The target is an SCP2 domain-containing protein from Pseudomonadota.

Target sequence: MKLAFASAAWVDEARRVLEDLVSTRGEAGRKFSVCERFTTAPTDVAPSGTAAWHFRIDGKSVTVGAGEIGDADVQITADYRATLPAARLVYTREILAARATQRAAAPPPGIKGDMTKAPPYLVELHNRLALVTV

Starting nanobody, numbered sequentially along the chain: QVQLQESGGGLVQAGGSLRLSCAASGTTFIIFLMGWYRQAPGKERELVAGIFFDGSTIYADSVKSRFTISRDNAKNTVYLQMNSLKPEDTAVYYCAADLNRYDPYFYWGQGTQVTVSS

A model of the two together, with the target as the first chain:
């Protein structure tokens, strides 16, 4: 099953993964939120041209939705197509080893905010989504 | 712009220890993934170790148990503690960084020489 990056179906899968992660690995008292927006998205992913989604973690609970929120702890803005290779990339030892000769193809995206409250399972969230992302 | 500055390289006897540091400047954002790579003369650059913003780590098999990667997120600085050094660890060690999980651009430092004499 492959899901278009940042599409409605992809956000639904992200919700399922996050609900699982927070229920099994969530920590009381941890609050953390992220908003991600991807410009120049295909119209079949985002009719407006910007695909966006967000999540808010509160202990063992999470809310996930499409669209932007203005008050997230971390705000990411990136070009949709430039992000696809990374969005599909599972971080493994083999991939890190392969990066020894890799050159970047695009400039870094805009990132704002404070990652100090980020839970340790966000790398797992990324990797689980990367497996199903196109 | 983000820049990576390595330090701590040098000449050491086999069995000795060194600690490398790499400080990232040009950003206040905590870097998603930092790591160390090395290139010995006549060889391809290879992974040594990586550490994600959350403290999780990945090591090359050749350095497991002898090297330890750590980071100080407040300073965007990564460290490589190298123990039980061997002549085959002789290489230029490069710091690398990936600013966020969507960033295909991998920043590289200039490298620092580590030479292990037998």
């Amino acid at each position: 099953m492959k899901l278009a990056f940042a599409s409605a179906a992809w956000v639904d899968e992200a919700r399922r993964v996050l609900e699982d992660l927070v229920s099994t690995r969530g920590e009381a008292g941890r609050k953390f939120s992220v908003c991600e927006r991807f410009t120049t998205a295909p119209t079949d992913v985002a009719p407006s041209g910007t695909a966006a989604w967000h999540f808010r973690i509160d202990g063992k609970s999470v809310t996930v939705g499409a669209g932007e929120i203005g008050d997230a702890d971390v705000q990411i803005t990136a070009d949709y197509r430039a992000t696809l290779p990374a969005a599909r990339l599972v971080y493994t030892r083999e991939i890190l080893a392969a990066r020894a000769t890799q050159r970047a193809a695009a400039p870094p995206p805009g990132i704002k905010g404070d990652m100090t409250k980020a839970p340790p399972y966000l790398v797992e969230l990324h990797n689980r989504l990367a497996l199903v992302t196109v | 712009q983000v820049q990576l500055q390595e330090s701590g390289g040098g000449l050491v006897q086999a069995g000795g220890s060194l600690r490398l540091s790499c400080a990232a400047s040009g950003t206040t954002f905590i870097i998603f993934l930092m790591g160390w790579y090395r290139q010995a003369p006549g060889k391809e650059r290879e992974l040594v170790a990586g550490i994600f913003f959350d403290g999780s780590t990945i090591y090359a098999d050749s350095v497991k148990s002898r090297f330890t990667i750590s980071r100080d997120n407040a300073k965007n600085t990564v460290y490589l503690q190298m123990n039980s050094l061997k002549p085959e660890d002789t290489a230029v060690y490069y710091c690398a960084a990936d600013l966020n999980r969507y960033d295909p651009y991998f920043y590289w430092g200039q490298g620092t020489q580590v030479t292990v004499s037998s």

All structures here are computed, so every effect on binding is a prediction rather than a measurement.

The first mutant, R101F in CDR3, is predicted to bind worse than the starting design. Binder R101 forms a salt bridge with target E36 and lies against H126. Phenylalanine keeps the backbone hydrogen bond to target Y91 and adds contacts with L122 and V123, but these apparently do not repay the lost charge pair.

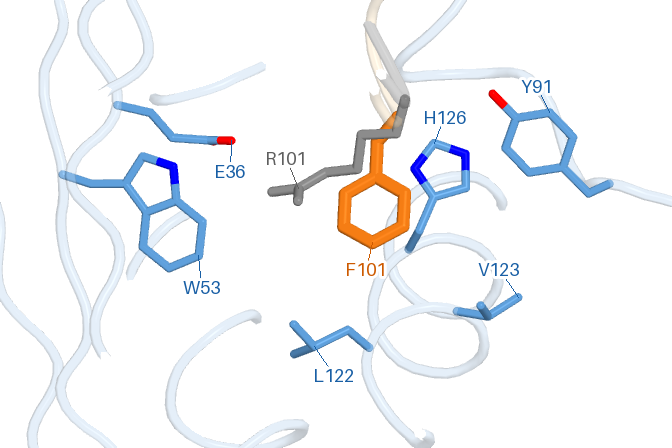
R101F, with the old side chain in gray, the new one in orange, and target residues including E36, Y91 and H126 in blue. Only one of the repeated predictions is pictured each time, with dashes for its possible hydrogen bonds; the text follows the consensus of the predictions, so the two can differ.

With G50N in CDR2, predicted binding is about the same, and the starting design remains the incumbent. Glycine only grazes target L96, whereas asparagine rests against it. Binder L33 meanwhile loses L96 and binder F29 loses target K112, so the gain and losses may cancel.

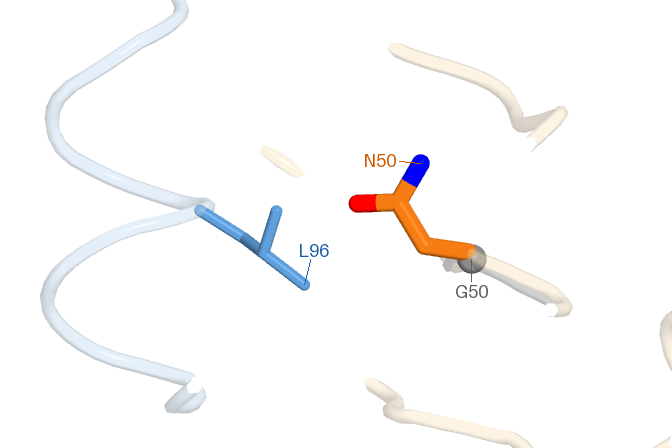
G50N beside target L96.

Y105F in CDR3 also leaves predicted binding essentially unchanged and is not kept. The tyrosine touches target P108, while phenylalanine, lacking only the hydroxyl, finds no steady partner. That contact seems to contribute little.

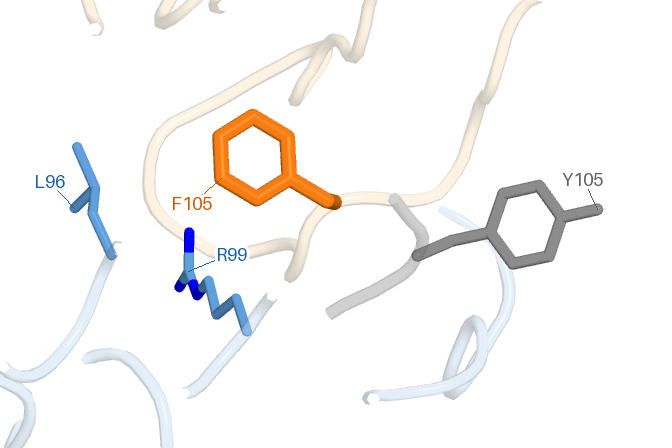
Y105F near target L96 and R99, with the old binder superimposed on the new pose.

The CDR3 mutant Y102G is predicted to bind better and becomes the incumbent. The tyrosine hydrogen bonds to target E36 and also contacts F38, I76, T83 and A87. Glycine gives all this up and makes a backbone hydrogen bond to target Y91. The contacts alone do not explain the gain, though glycine's small size and flexibility may let the loop settle more comfortably.

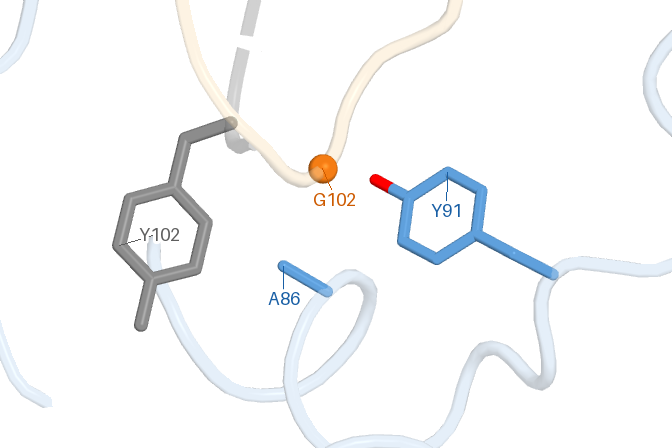
Y102G near target A86 and Y91, with the old binder superimposed on the new pose.

Combining L33R in CDR1 with Y107T in CDR3 gives a mutant predicted to bind far worse. In the incumbent, binder L33 meets target L96 and binder Y107 meets target P107, but the mutant cannot be placed reliably on the target. A charge beside a leucine is a plausible liability, although the two changes cannot be separated.

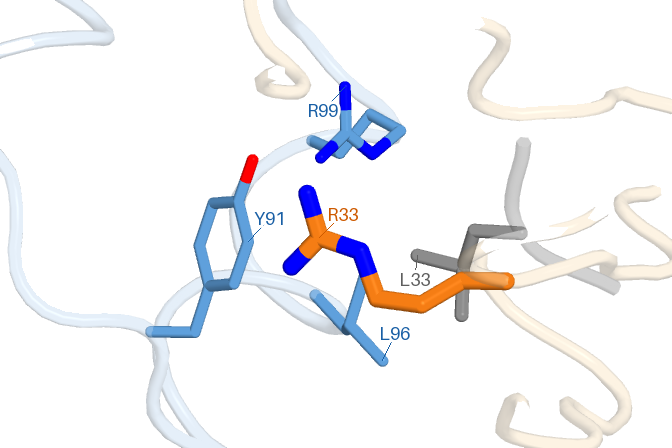
L33R with target Y91, L96 and R99.

D54S, in CDR2, is predicted to bind worse. The incumbent's aspartate sits against target P120, L122 and V123 and hydrogen bonds to the backbone of the latter two. Serine retains only the P120 contact, probably because its short hydroxyl side chain cannot replace a carboxylate in accepting bonds from backbone amides.

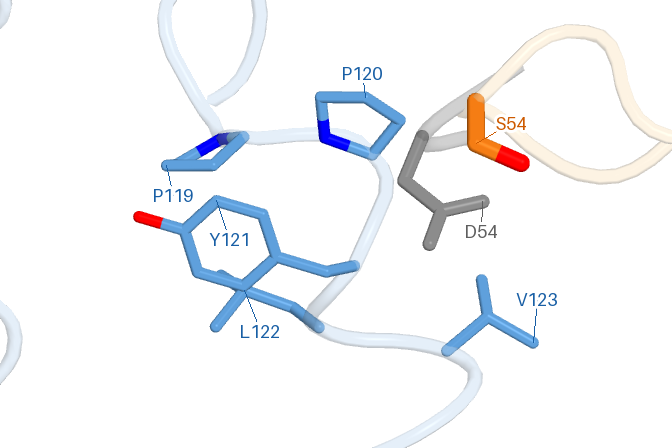
D54S beside the target segment from P119 to V123.

When D54Y and S56W are made together in CDR2, the nanobody is predicted to bind far worse. Binder S56 only brushes target P120 and V123, while D54 holds the neighboring target backbone. The mutant has no trustworthy pose. Loss of the carboxylate, crowding by two large rings, or both could be responsible.

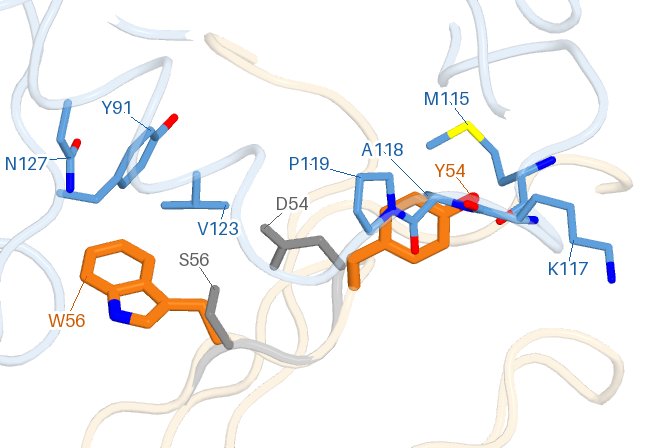
D54Y and S56W superimposed on the earlier design's pose, near target residues including M115, P119, V123 and N127.

The CDR1 change F29Y yields worse predicted binding. Phenylalanine lies along target loop residues P109, G110 and K112, whereas tyrosine contacts I111 instead, and binder N100 loses its hydrogen bond to the target P109 backbone. The added hydroxyl may force the ring into a less favorable position.

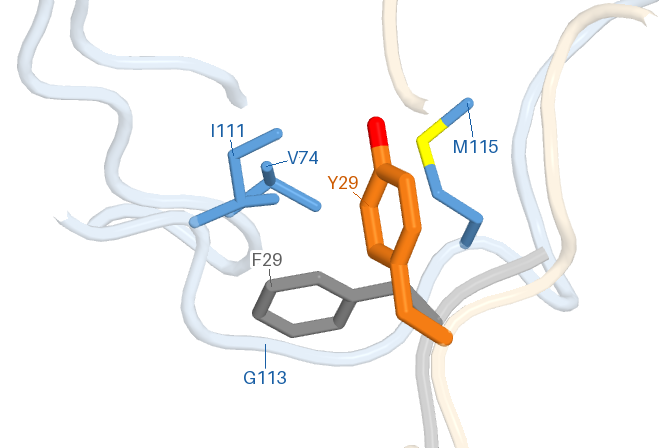
F29Y near target V74, I111, G113 and M115, with the old binder superimposed on the new pose.

A mutant carrying I58T in CDR2 is predicted to bind far worse. Isoleucine spans target T92, R93 and L96, but the smaller, more polar threonine reaches only R93. Binder F52 picks up T92 and L96 while letting go of target V123, which suggests that the nonpolar bulk of I58 both covers this patch and keeps its neighbor in place.

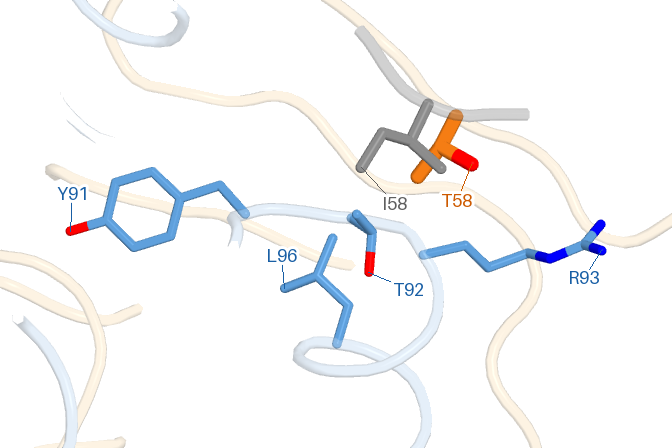
I58T with target Y91, T92, R93 and L96.

Predicted binding is also far worse with F52P in CDR2. Proline touches the same target residues as phenylalanine, Y91 and V123, yet the pose shifts: binder F53 loses target M115, and binder F29 loses target G110 and K112. Proline offers less surface and constrains the backbone, so the same partners may conceal a poorer fit.

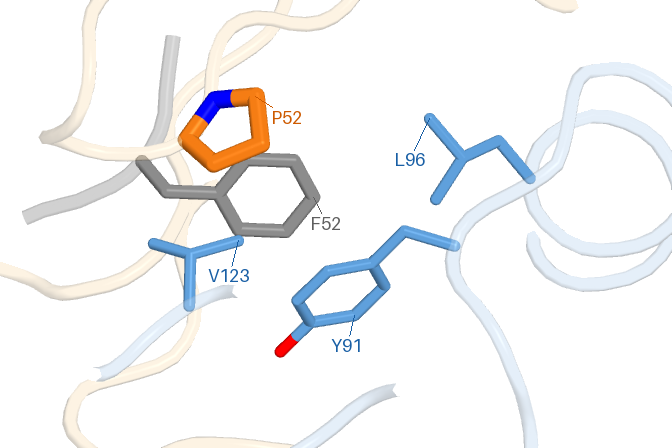
F52P with target Y91, L96 and V123.

The mutant pairing F32W in CDR1 with N100F in CDR3 is predicted to bind better, and both changes pass into the incumbent. Binder F32 contacts target Y91 and I111; tryptophan, whose ring carries an NH donor, hydrogen bonds to Y91 and also reaches M115, L122 and V123. Binder position 100 trades a hydrogen bond to the target P109 backbone for nonpolar contacts with I76, I111 and M115. The pose moves too, and neither change can be credited alone.

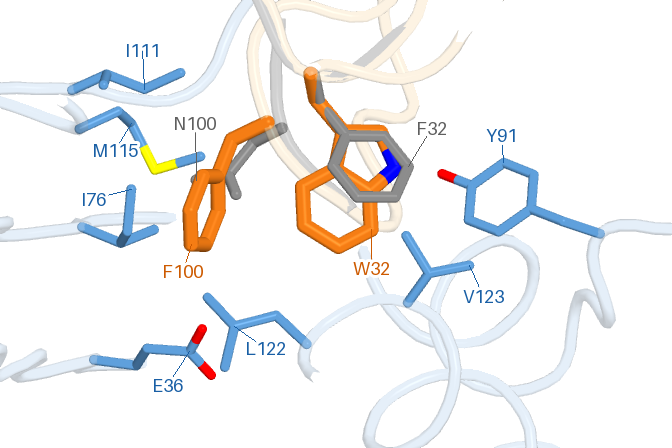
F32W and N100F near target residues including I76, Y91, I111 and M115, with the old binder superimposed on the new pose.

Together, the CDR3 changes F100L and F106D make predicted binding worse. Leucine keeps target I76 and I111 but loses M115. Binder position 106 leaves target R99, with the aspartate touching A105 and hydrogen bonding to the A106 backbone. As the pose adjusts, binder F29 also loses target V74, I111 and G113. Either change could account for the decline.

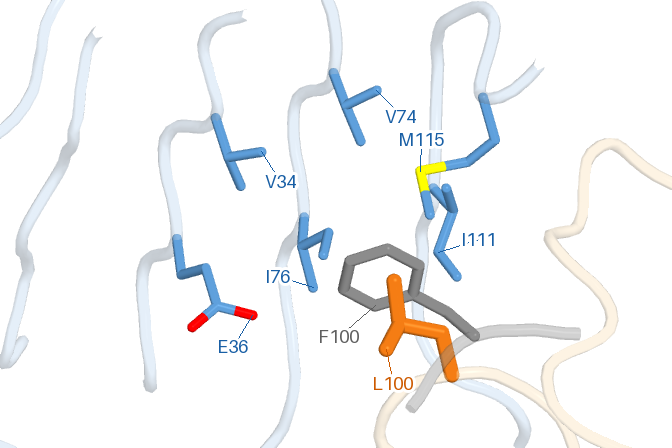
F100L among target residues including V74, I76, I111 and M115.

With L33P in CDR1 and Y107D in CDR3, the design is predicted to bind far worse. Leucine contacts target Y91 and L96, and proline keeps only Y91. Binder position 107 merely skims the target, at P108 before and A104 after. The nanobody shifts, and its W32 loses the hydrogen bond to Y91. Proline may distort CDR1, though a cost from the new aspartate cannot be excluded.

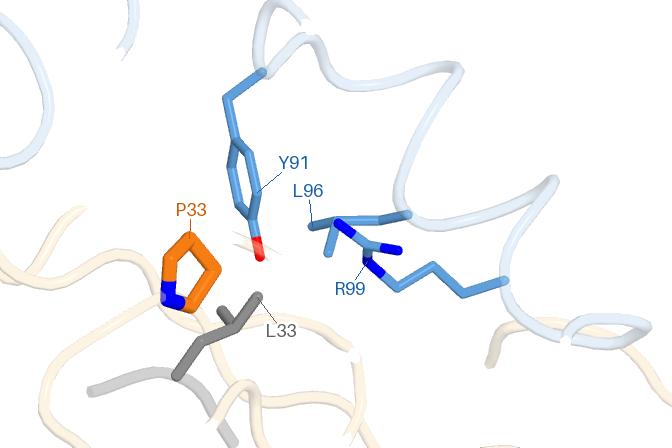
L33P with target Y91, L96 and R99.

F100A in CDR3 is predicted to bind better and becomes the incumbent. Alanine gives up the ring's contacts with target I76, I111 and M115 and rests on P108. In the altered pose, binder I30 forms a backbone-to-backbone hydrogen bond with target I111, and binder F29 returns to target G110 and K112. Removing bulk may let CDR1 lie better along this loop. The earlier gain evidently does not require keeping phenylalanine here.

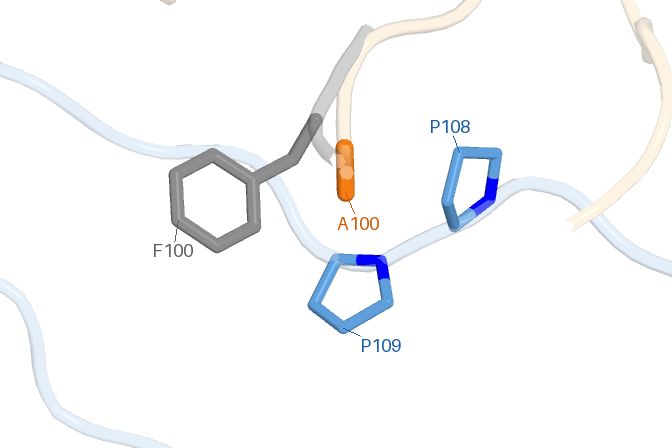
F100A near target P108 and P109, with the old binder superimposed on the new pose.

The CDR2 mutant D54I is predicted to bind far worse. Aspartate still hydrogen bonds to the backbone of target L122 and V123 in the incumbent, which an isoleucine side chain cannot do. No dependable pose emerges for the mutant, but the result agrees with D54S in suggesting that those bonds matter.

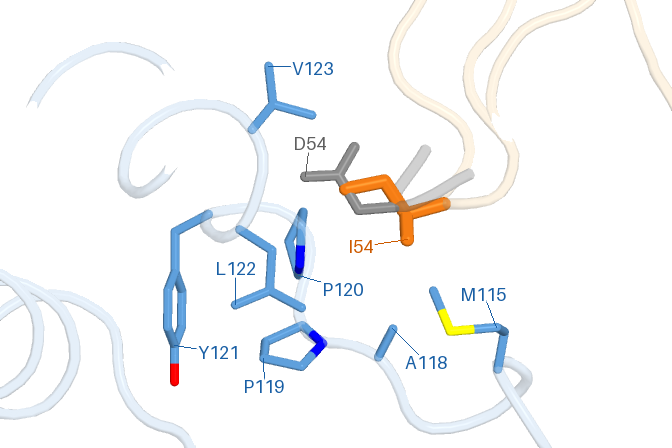
D54I near target M115 and the segment from A118 to V123.

The best design overall carries F32W, N100A and Y102G relative to the start. It is predicted to bind far better than the starting nanobody, and its interface is modeled with confidence.

Final sequence: QVQLQESGGGLVQAGGSLRLSCAASGTTFIIWLMGWYRQAPGKERELVAGIFFDGSTIYADSVKSRFTISRDNAKNTVYLQMNSLKPEDTAVYYCAADLARGDPYFYWGQGTQVTVSS

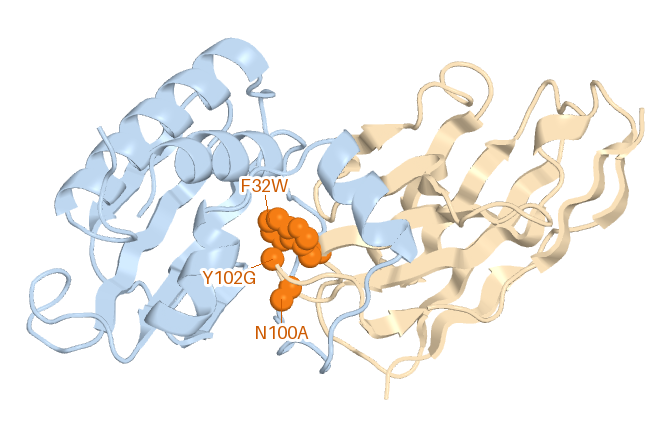
The final complex, with the target in pale blue, the binder in pale orange and the side chains that differ from the start as orange spheres.

Against this target, the predictions favor a CDR2 that combines nonpolar packing with a polar anchor. Binder F52 lays an aromatic ring on target Y91 and V123, binder I58 covers target T92, R93 and L96, and binder D54 offers a carboxylate to the target backbone at L122 and V123. In CDR1 they favor phenylalanine at 29 along target G110 to K112. Tryptophan at 32, bonded to target Y91, and leucine at 33, against target L96, also belong to the favored design, although neither position is tested alone.

In CDR3 the predictions favor arginine at 101, paired with target E36 and flanked by small residues, alanine at 100 and glycine at 102. They argue against replacing binder D54 or R101, adding a hydroxyl at 29, making 58 smaller and more polar, or placing proline at 52 and, less certainly, proline or arginine at 33. Large rings at 100 and 102 are also best avoided: they touch more of the target, yet the small residues are predicted to bind better.